# Side chains at the interface of a minibinder and an Azospirillum ATPase

The target is an ATPase from Azospirillum, possibly a single domain of it. Its binding site joins two proline-containing loops, a helix presenting a glutamate, and strands bearing basic and nonpolar side chains.

Target sequence: MGQKPQNSRSIIDNHLQPERRDRLIQEKEHDPYKSDLKAADPSVCSRCHAVYEDGRWHWGARPADATETVCQACQRIEERIPAGILTMSGAFVQAHRAEIMAQVRHQEKLETAEHPLNRIIDIHDTADGIDVTTTDLHLPRRIAEALDRHHQGEVTWKYAEGECFLRANWHAD

Starting minibinder, 65 residues: SRRMLLQDIAYVQYLMEAIAIIMERLLREIAEKGERAEYERNRYEEFKRYYHHLGEILARLLAQL

Structure prediction before any mutation:
């Protein structure tokens, strides 16, 4: 049993007993960007051209009979409503912005190739470093862990709002 | 930590403010489109529920200060 506790365990990361099957399991919020309406199969996003086919989004040739839609990633980008955020802070971050940004974009490129709806919305400087916002729940942690492999700091993360949103932090001096 | 709590509060506040702007836009579109605004009405209600949920989270976070 090789479980190793991480500093980033969420209060939502509990595996509760059956007596919590009442209102707690119903606390999942309707995310305005998750569709209760199934995208027509096939569909194509009129903004980024990702294709929805066989129950998933992927990059590929536009099907001849595809319905045009706007994918949830592009909706979030246009409305500037993130699903995730990475906060980067510390003396190393302030001193090595160009190197950090190269890694951030590299990880986005790798993630987006496999998961078209996982993208960066915005990157901006802060007093303590750099913030990155994303359309998804995975990319902030992926970026933080990649940076930490190159220069060890402290990585933490936390799912909030019934796991509808992720906040990750990387502090490096 | 207190720093991380303040960051969570600021982020939830940011989300609520951004959502309020979207809801205001949707209300204008509903007024313009009238009976043809079913999509906008549904979106408005979705954002309204999310806004209220975030408000509950914010109250809980503020109680921890």
């Amino acid at each position: 049993m090789g479980q190793k506790p991480q500093n980033s365990r969420s209060i939502i990361d509990n595996h509760l007993q059956p007596e919590r099957r009442d209102r707690l399991i119903q606390e999942k919020e309707h995310d305005p960007y998750k569709s209760d309406l199934k995208a027509a199969d096939p569909s194509v996003c009129s903004r980024c051209h990702a294709v929805y086919e066989d129950g998933r989004w992927h990059w590929g040739a536009r099907p001849a009979d595809a319905t045009e839609t706007v994918c949830q990633a592009c909706q979030r980008i246009e409305e500037r409503i993130p699903a995730g955020i990475l906060t980067m802070s510390g003396a190393f971050v302030q001193a090595h912005r160009a190197e950090i940004m190269a890694q951030v974009r590299h990880q986005e490129k790798l993630e987006t190739a496999e998961h078209p709806l996982n993208r960066i919305i915005d990157i901006h400087d802060t007093a303590d470093g750099i913030d990155v916002t994303t359309t998804d729940l995975h990319l902030p942690r992926r970026i933080a862990e990649a940076l930490d492999r190159h220069h060890q700091g402290e990585v933490t993360w936390k799912y909030a709002e019934g796991e509808c949103f992720l906040r990750a932090n990387w502090h490096a001096d | 930590s207190r720093r991380m709590l303040l960051q969570d509060i600021a982020y939830v506040q940011y989300l609520m403010e951004a959502i309020a702007i979207i809801m205001e836009r949707l209300l204008r579109e509903i007024a313009e489109k009238g009976e043809r605004a079913e999509y906008e009405r549904n979106r408005y209600e979705e954002f309204k529920r999310y806004y209220h949920h975030l408000g509950e989270i914010l109250a809980r976070l503020l109680a921890q200060l």

At the start, binder helix 1 runs from target K158, F165 and R167 across I81 and P82 to E79, while helix 2 lies against the target's P32 and Y33. All structures and binding effects here come from computation rather than measurement. Each step is compared with the incumbent, the best design up to that point, and every mutation is in the binder.

## 1. Q7→D

What does Q7→D do in helix 1?

Predicted affinity decreases, and the start remains the incumbent. Binder Q7 grazes target T87, R167 and N169. The shorter aspartate keeps only a faint contact with R167 and forms no salt bridge, while the binder shifts and brings its L15 onto target F165. The cost may come from placing a charge at the interface without a firm partner.

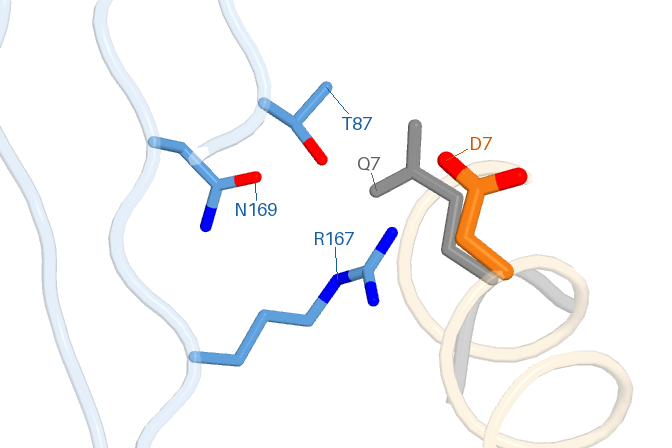
Q7→D near target T87, R167 and N169, with the old side chain gray, the new one orange and target residues blue. In every panel, a dashed line is a polar contact in that particular model; the text follows the consensus of the predictions, so the two can differ.

## 2. H53→Y

How does H53→Y fare in helix 2?

The predicted effect is neutral, so H53 stays. The histidine only brushes target E27 and E161, whereas tyrosine rests against target H30 and C164 and hydrogen-bonds to the E161 backbone. Binder L15 also meets target F165. These added contacts do not explain why the result is level.

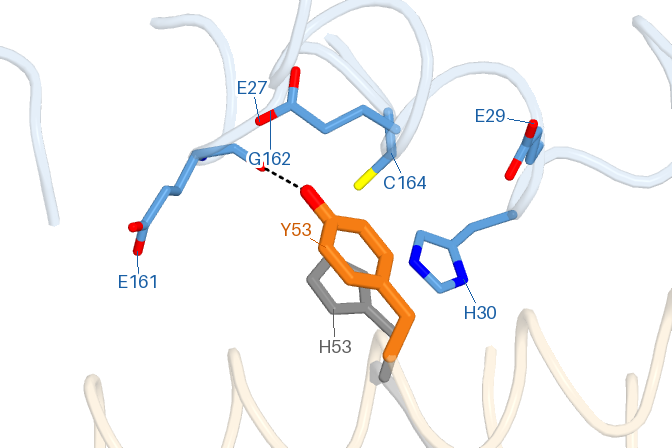
H53→Y with target E27, H30, E161 and C164.

## 3. Y50→Q

What follows from Y50→Q, a turn earlier in helix 2?

It comes out far behind in the prediction and is dropped. Binder Y50 lies against target P32, but glutamine only skims P32 and E163. The binder moves, and its R43 loses both packing and a backbone hydrogen bond at target P32. A polar amide probably suits this proline surface less well than a large, mostly nonpolar group.

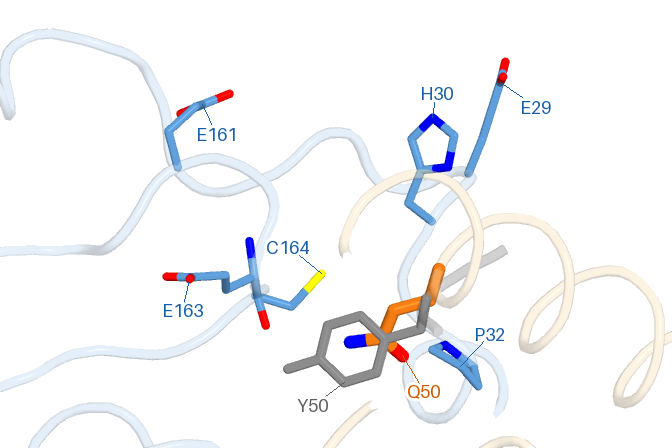
Y50→Q with target H30, P32, E163 and C164.

## 4. R43→A

What is the effect of R43→A in helix 2?

It is computed to be strongly unfavorable, and R43 stays. The arginine forms a salt bridge with target E79, leans on target P32 and hydrogen-bonds to that proline's backbone. With alanine, the model cannot place the binder reliably. This suggests that the long, positive side chain is an anchor.

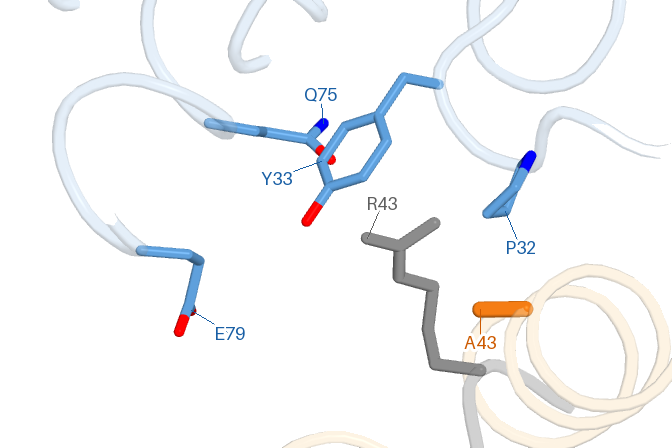
R43→A with target P32, Y33, Q75 and E79.

## 5. D8→Y

How does helix 1 respond to D8→Y?

Predicted affinity decreases sharply, leaving the incumbent unchanged. Binder D8 forms salt bridges with target K158 and R167, and the tyrosine variant has no dependable binding geometry. A bulky neutral ring presumably cannot stand in for a carboxylate between positive charges.

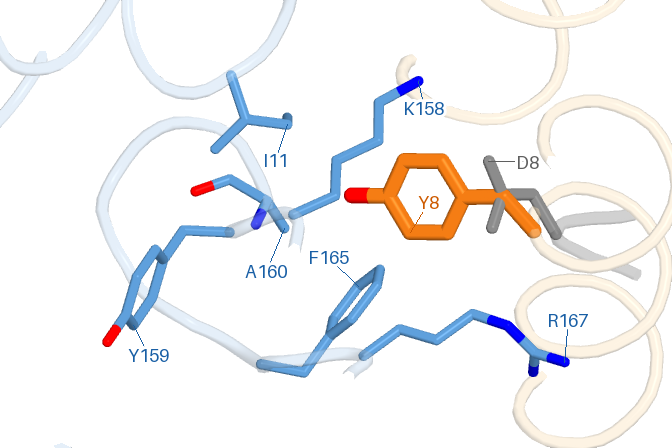
D8→Y with target K158, F165 and R167.

## 6. A18→V

What comes of A18→V in helix 1?

The predicted effect is negative, so alanine stays. Valine turns a glancing contact with target I81 into packing, but the binder repositions. Its I19 gains target I81, its F47 meets target E79 and its E46 pairs with target K34, while its R25 loses the salt bridge to E79. Branching close to the backbone may fit awkwardly here, though the mixed contacts leave the cause open.

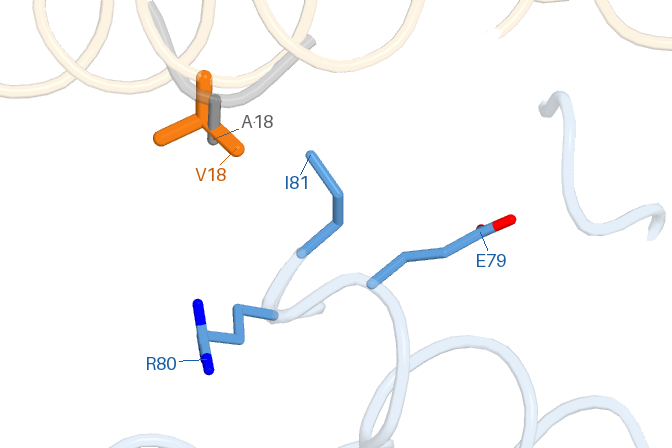
A18→V with target E79, R80 and I81.

## 7. E46→A

Where does E46→A, in helix 2, leave the design?

It comes out far ahead in the prediction and becomes the incumbent. Both side chains sit against target P32. Binder Y39 gains a hydrogen bond to target Q75, while binder R43 gives up its P32 contacts. That exchange hardly explains so large a gain. Plausibly, alanine covers the proline without the cost of stripping water from a carboxylate, and it also favors a helix.

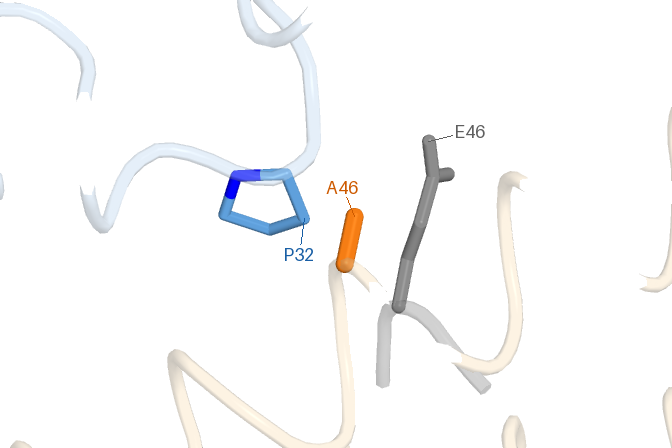
E46→A with target P32.

## 8. I22→T and H53→S

What happens when I22→T in helix 1 accompanies H53→S in helix 2?

Predicted affinity increases, and both mutations carry forward. Threonine keeps isoleucine's packing against target E79 and I81, with a more polar group beside the acid. In the outgoing incumbent, binder H53 lies against target H30 and E161 and bonds to the E161 backbone; serine merely grazes target E163. Binder R3 gains target H171, and binder I19 and F47 gain target I81. Neither mutation is tested alone, so the credit belongs to the pair.

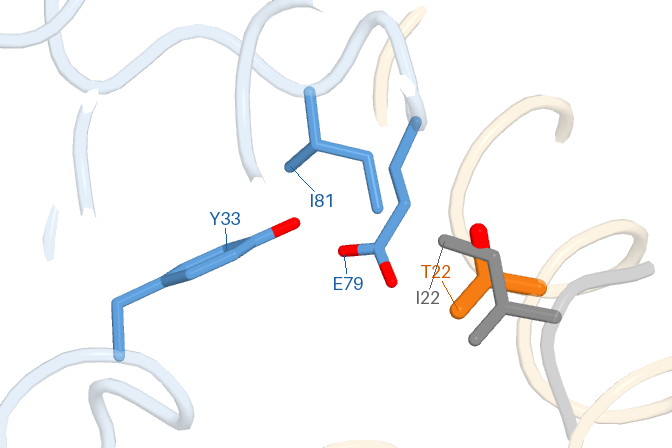
I22→T with target Y33, E79 and I81.

## 9. A18→R

How does A18→R compare in helix 1?

It is computed to be favorable and joins the incumbent. Alanine scarcely reaches target E79, R80 and I81. Arginine lies along R80 and I81 and hydrogen-bonds to the E79 backbone, while binder V12 replaces binder L54 against target F165. Unlike the valine tried on the starting design, arginine is slender near its base and has a distant polar tip, which may explain the difference.

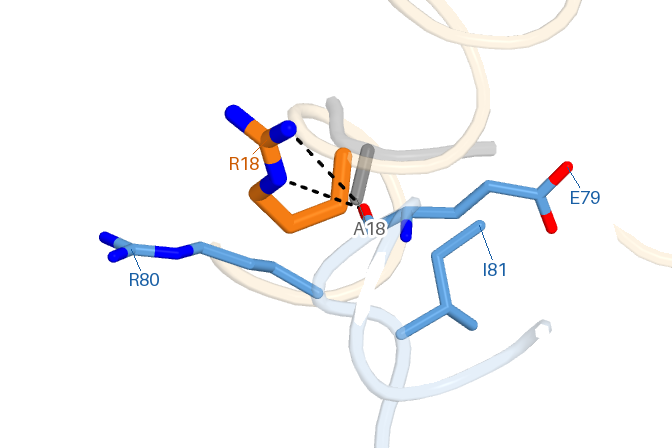
A18→R with target E79, R80 and I81.

## 10. F47→H

What does exchanging rings with F47→H do in helix 2?

The predicted effect is strongly negative, and F47 stays. Phenylalanine nestles among target P32, Y33 and I81. Histidine retains P32 and hydrogen-bonds to target E79, but loses Y33 and I81. In the shifted complex, binder R18 and R43 gain hydrogen bonds, while binder R3 and D8 lose packing against target H171 and K158, respectively. New polar bonds apparently cannot make up for poorer filling of this nonpolar patch.

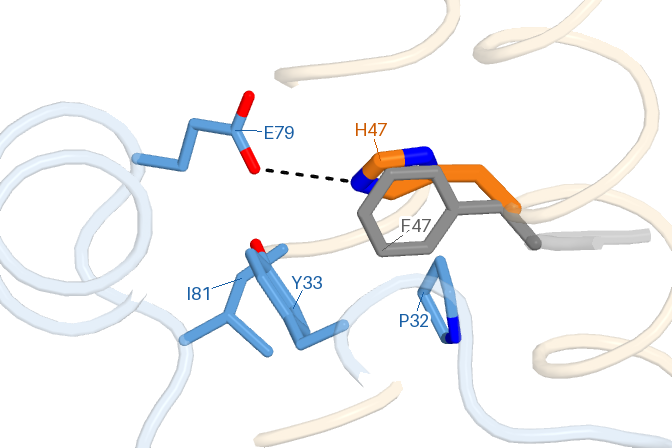
F47→H with target P32, Y33, E79 and I81.

## 11. Y50→M

What is the result of Y50→M in helix 2?

It comes out about level in the prediction, and the incumbent keeps Y50. Tyrosine now contacts target P32 and hydrogen-bonds to the backbone of target C164; methionine finds no lasting partner. The binder shifts, its L54 replaces its V12 on target F165, and its D8 loses packing against target K158. Given glutamine's result on the starting design, nonpolar character may matter more than the ring, though the contacts do not explain this tolerance.

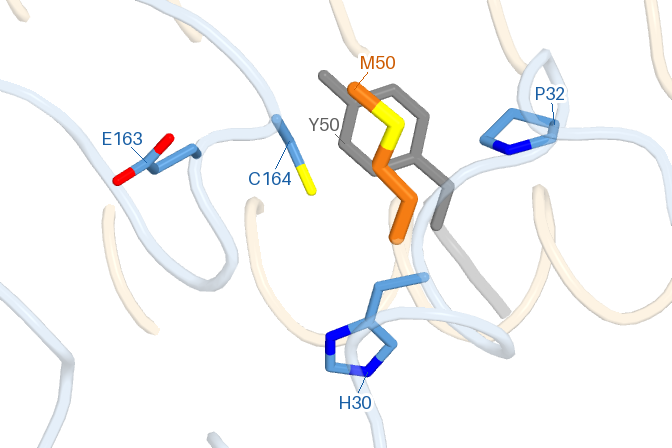
Y50→M with target H30, P32, E163 and C164.

## 12. R43→L and F47→I

How do R43→L and F47→I fare together in helix 2?

Predicted affinity decreases greatly, and neither is kept. Both new side chains settle on target Y33. Position 43 loses its salt bridge to target E79, and position 47 loses target P32 and I81. The displaced binder pairs its R49 with target D36, but helix 1 loses contacts with target P82, R167 and H171. Either mutation, or both, could be responsible.

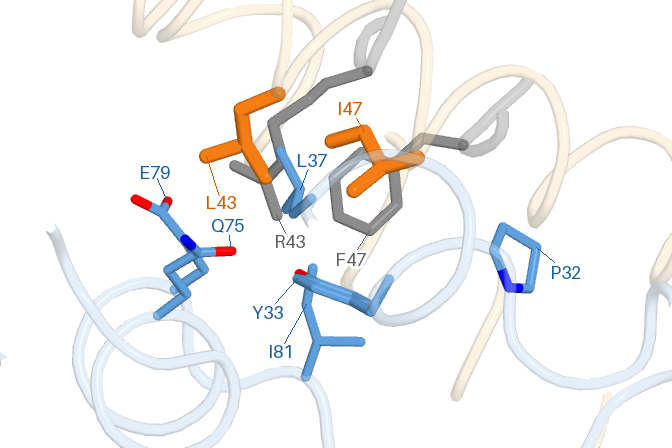
R43→L and F47→I with target P32, Y33, E79 and I81.

## 13. R43→V

What does R43→V do as a single mutation in helix 2?

It comes out far behind in the prediction and is discarded. Valine touches target L37 in place of the salt bridge to target E79. As the binder moves, its R49 and R60 pair with target D36 and E161, respectively, while helix 1 loses packing against target R167 and H171. Every replacement tried at 43 removes the positive charge, pointing to the E79 pairing as the likely requirement.

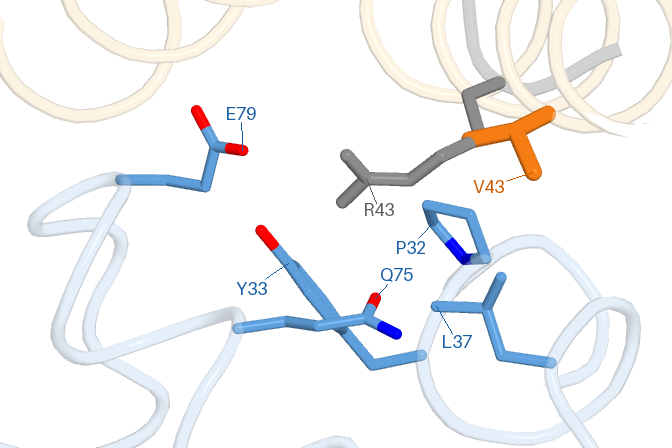
R43→V with target P32, Y33, L37 and E79.

## 14. R3→Y

What changes with R3→Y at the beginning of helix 1?

Predicted affinity is essentially unchanged, so R3 stays. Arginine rests on target H171, whereas tyrosine lies against target D128 and hydrogen-bonds to it. A shift brings binder M4 onto target N169 and binder L54 onto target F165, but puts the positive charges of binder R18 and target R80 close together. Gains and costs may cancel.

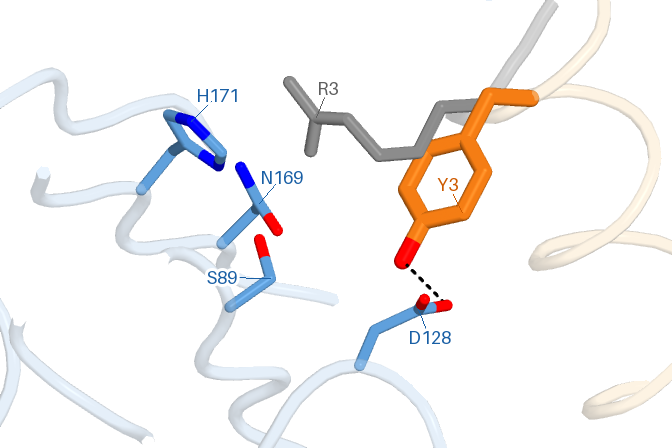
R3→Y with target S89, D128, N169 and H171.

## 15. Y50→F

What happens when Y50→F removes a hydroxyl from helix 2?

The mutation is computed to be neutral and is not adopted. Phenylalanine keeps target P32 and adds target H30, but cannot bond to the target's C164 backbone. The binder shifts, and its D8 loses packing against target K158. As with methionine, the result suggests that the hydroxyl is dispensable.

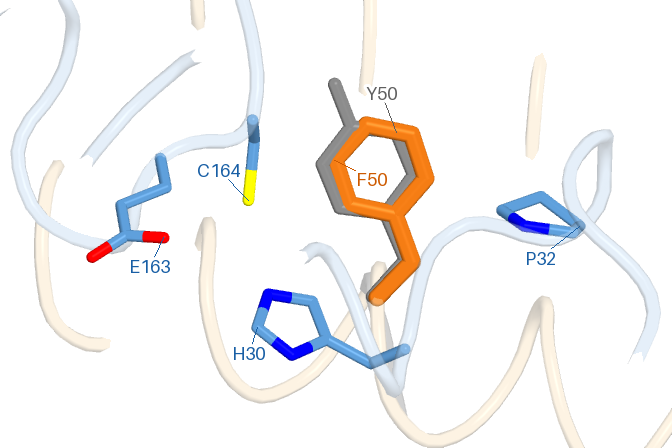
Y50→F with target H30, P32, E163 and C164.

## 16. R25→K

How does R25→K play out in helix 1?

The predicted effect is negligible, and R25 remains. Arginine forms a salt bridge with target E79, while lysine makes no persistent contact in the shifted complex. This bridge may matter little because binder R43 also pairs with that glutamate.

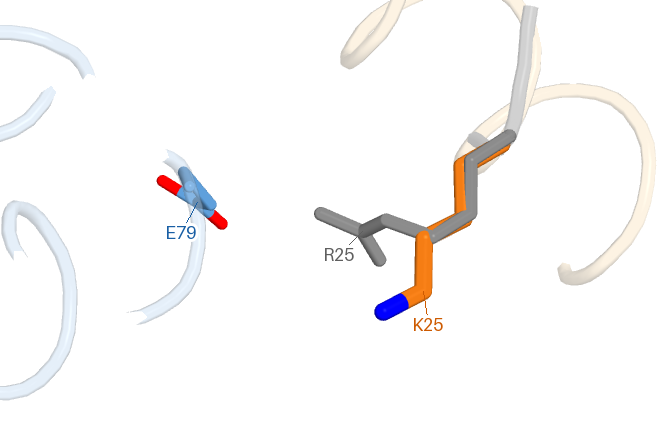
R25→K with target E79.

## 17. Q7→L

What does Q7→L do in helix 1?

It comes out roughly even in the prediction, so Q7 stays. Glutamine now hydrogen-bonds to target R167, and leucine packs against it instead. The binder shifts: its M4 trades a backbone hydrogen bond with R167 for packing against target N169, its L54 replaces its V12 on target F165, and its R3 leaves target H171. Set beside the earlier aspartate, this suggests that uncharged side chains suit the position, whether polar or not.

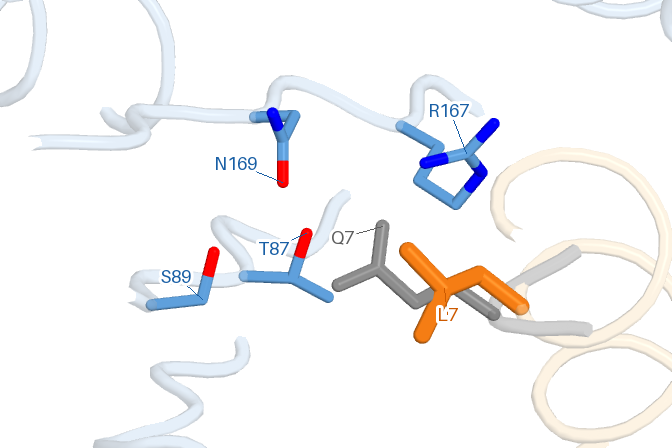
Q7→L with target T87, S89, R167 and N169.

## The best design and what the target favors

The best design is the incumbent from step 9, carrying A18→R, I22→T, E46→A and H53→S. It comes out far ahead of the start in the prediction, with a confidently modelled interface.

Final sequence: SRRMLLQDIAYVQYLMERIAITMERLLREIAEKGERAEYERNRYEAFKRYYHSLGEILARLLAQL

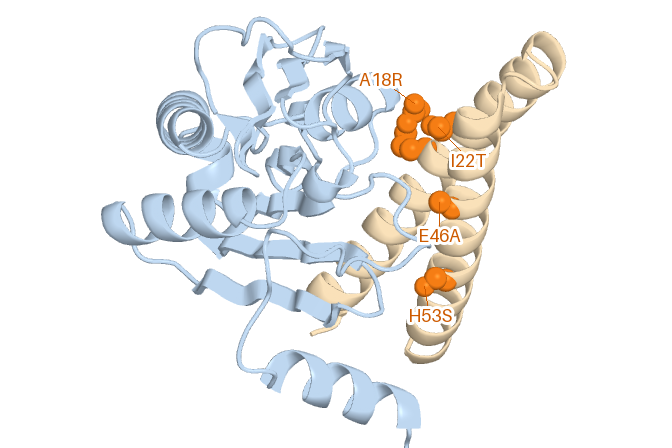
The whole final complex, with the target pale blue, the binder pale orange and side chains that differ from the start as orange spheres.

The predictions favor charged anchors on either side of a nonpolar center. Binder position 8 calls for an acid facing target K158 and R167, and position 43 for an arginine facing target E79. Between them, binder F47 covers target P32, Y33 and I81, while binder Y11 and L15, never varied here, cover target P82 and F165.

Around that center, the predictions favor a small alanine at binder position 46, a long arginine at 18, and a large, mostly nonpolar residue at 50. Binder T22 and S53 are favored as a pair. There is some latitude at 3, 7 and 25, which accept tyrosine, leucine and lysine, respectively.

They argue against removing either charged anchor, and against aspartate at binder position 7, valine at 18, glutamate at 46, histidine at 47 and glutamine at 50. In these variants, new hydrogen bonds or salt bridges elsewhere do not restore predicted affinity once binder R43 or F47 is lost.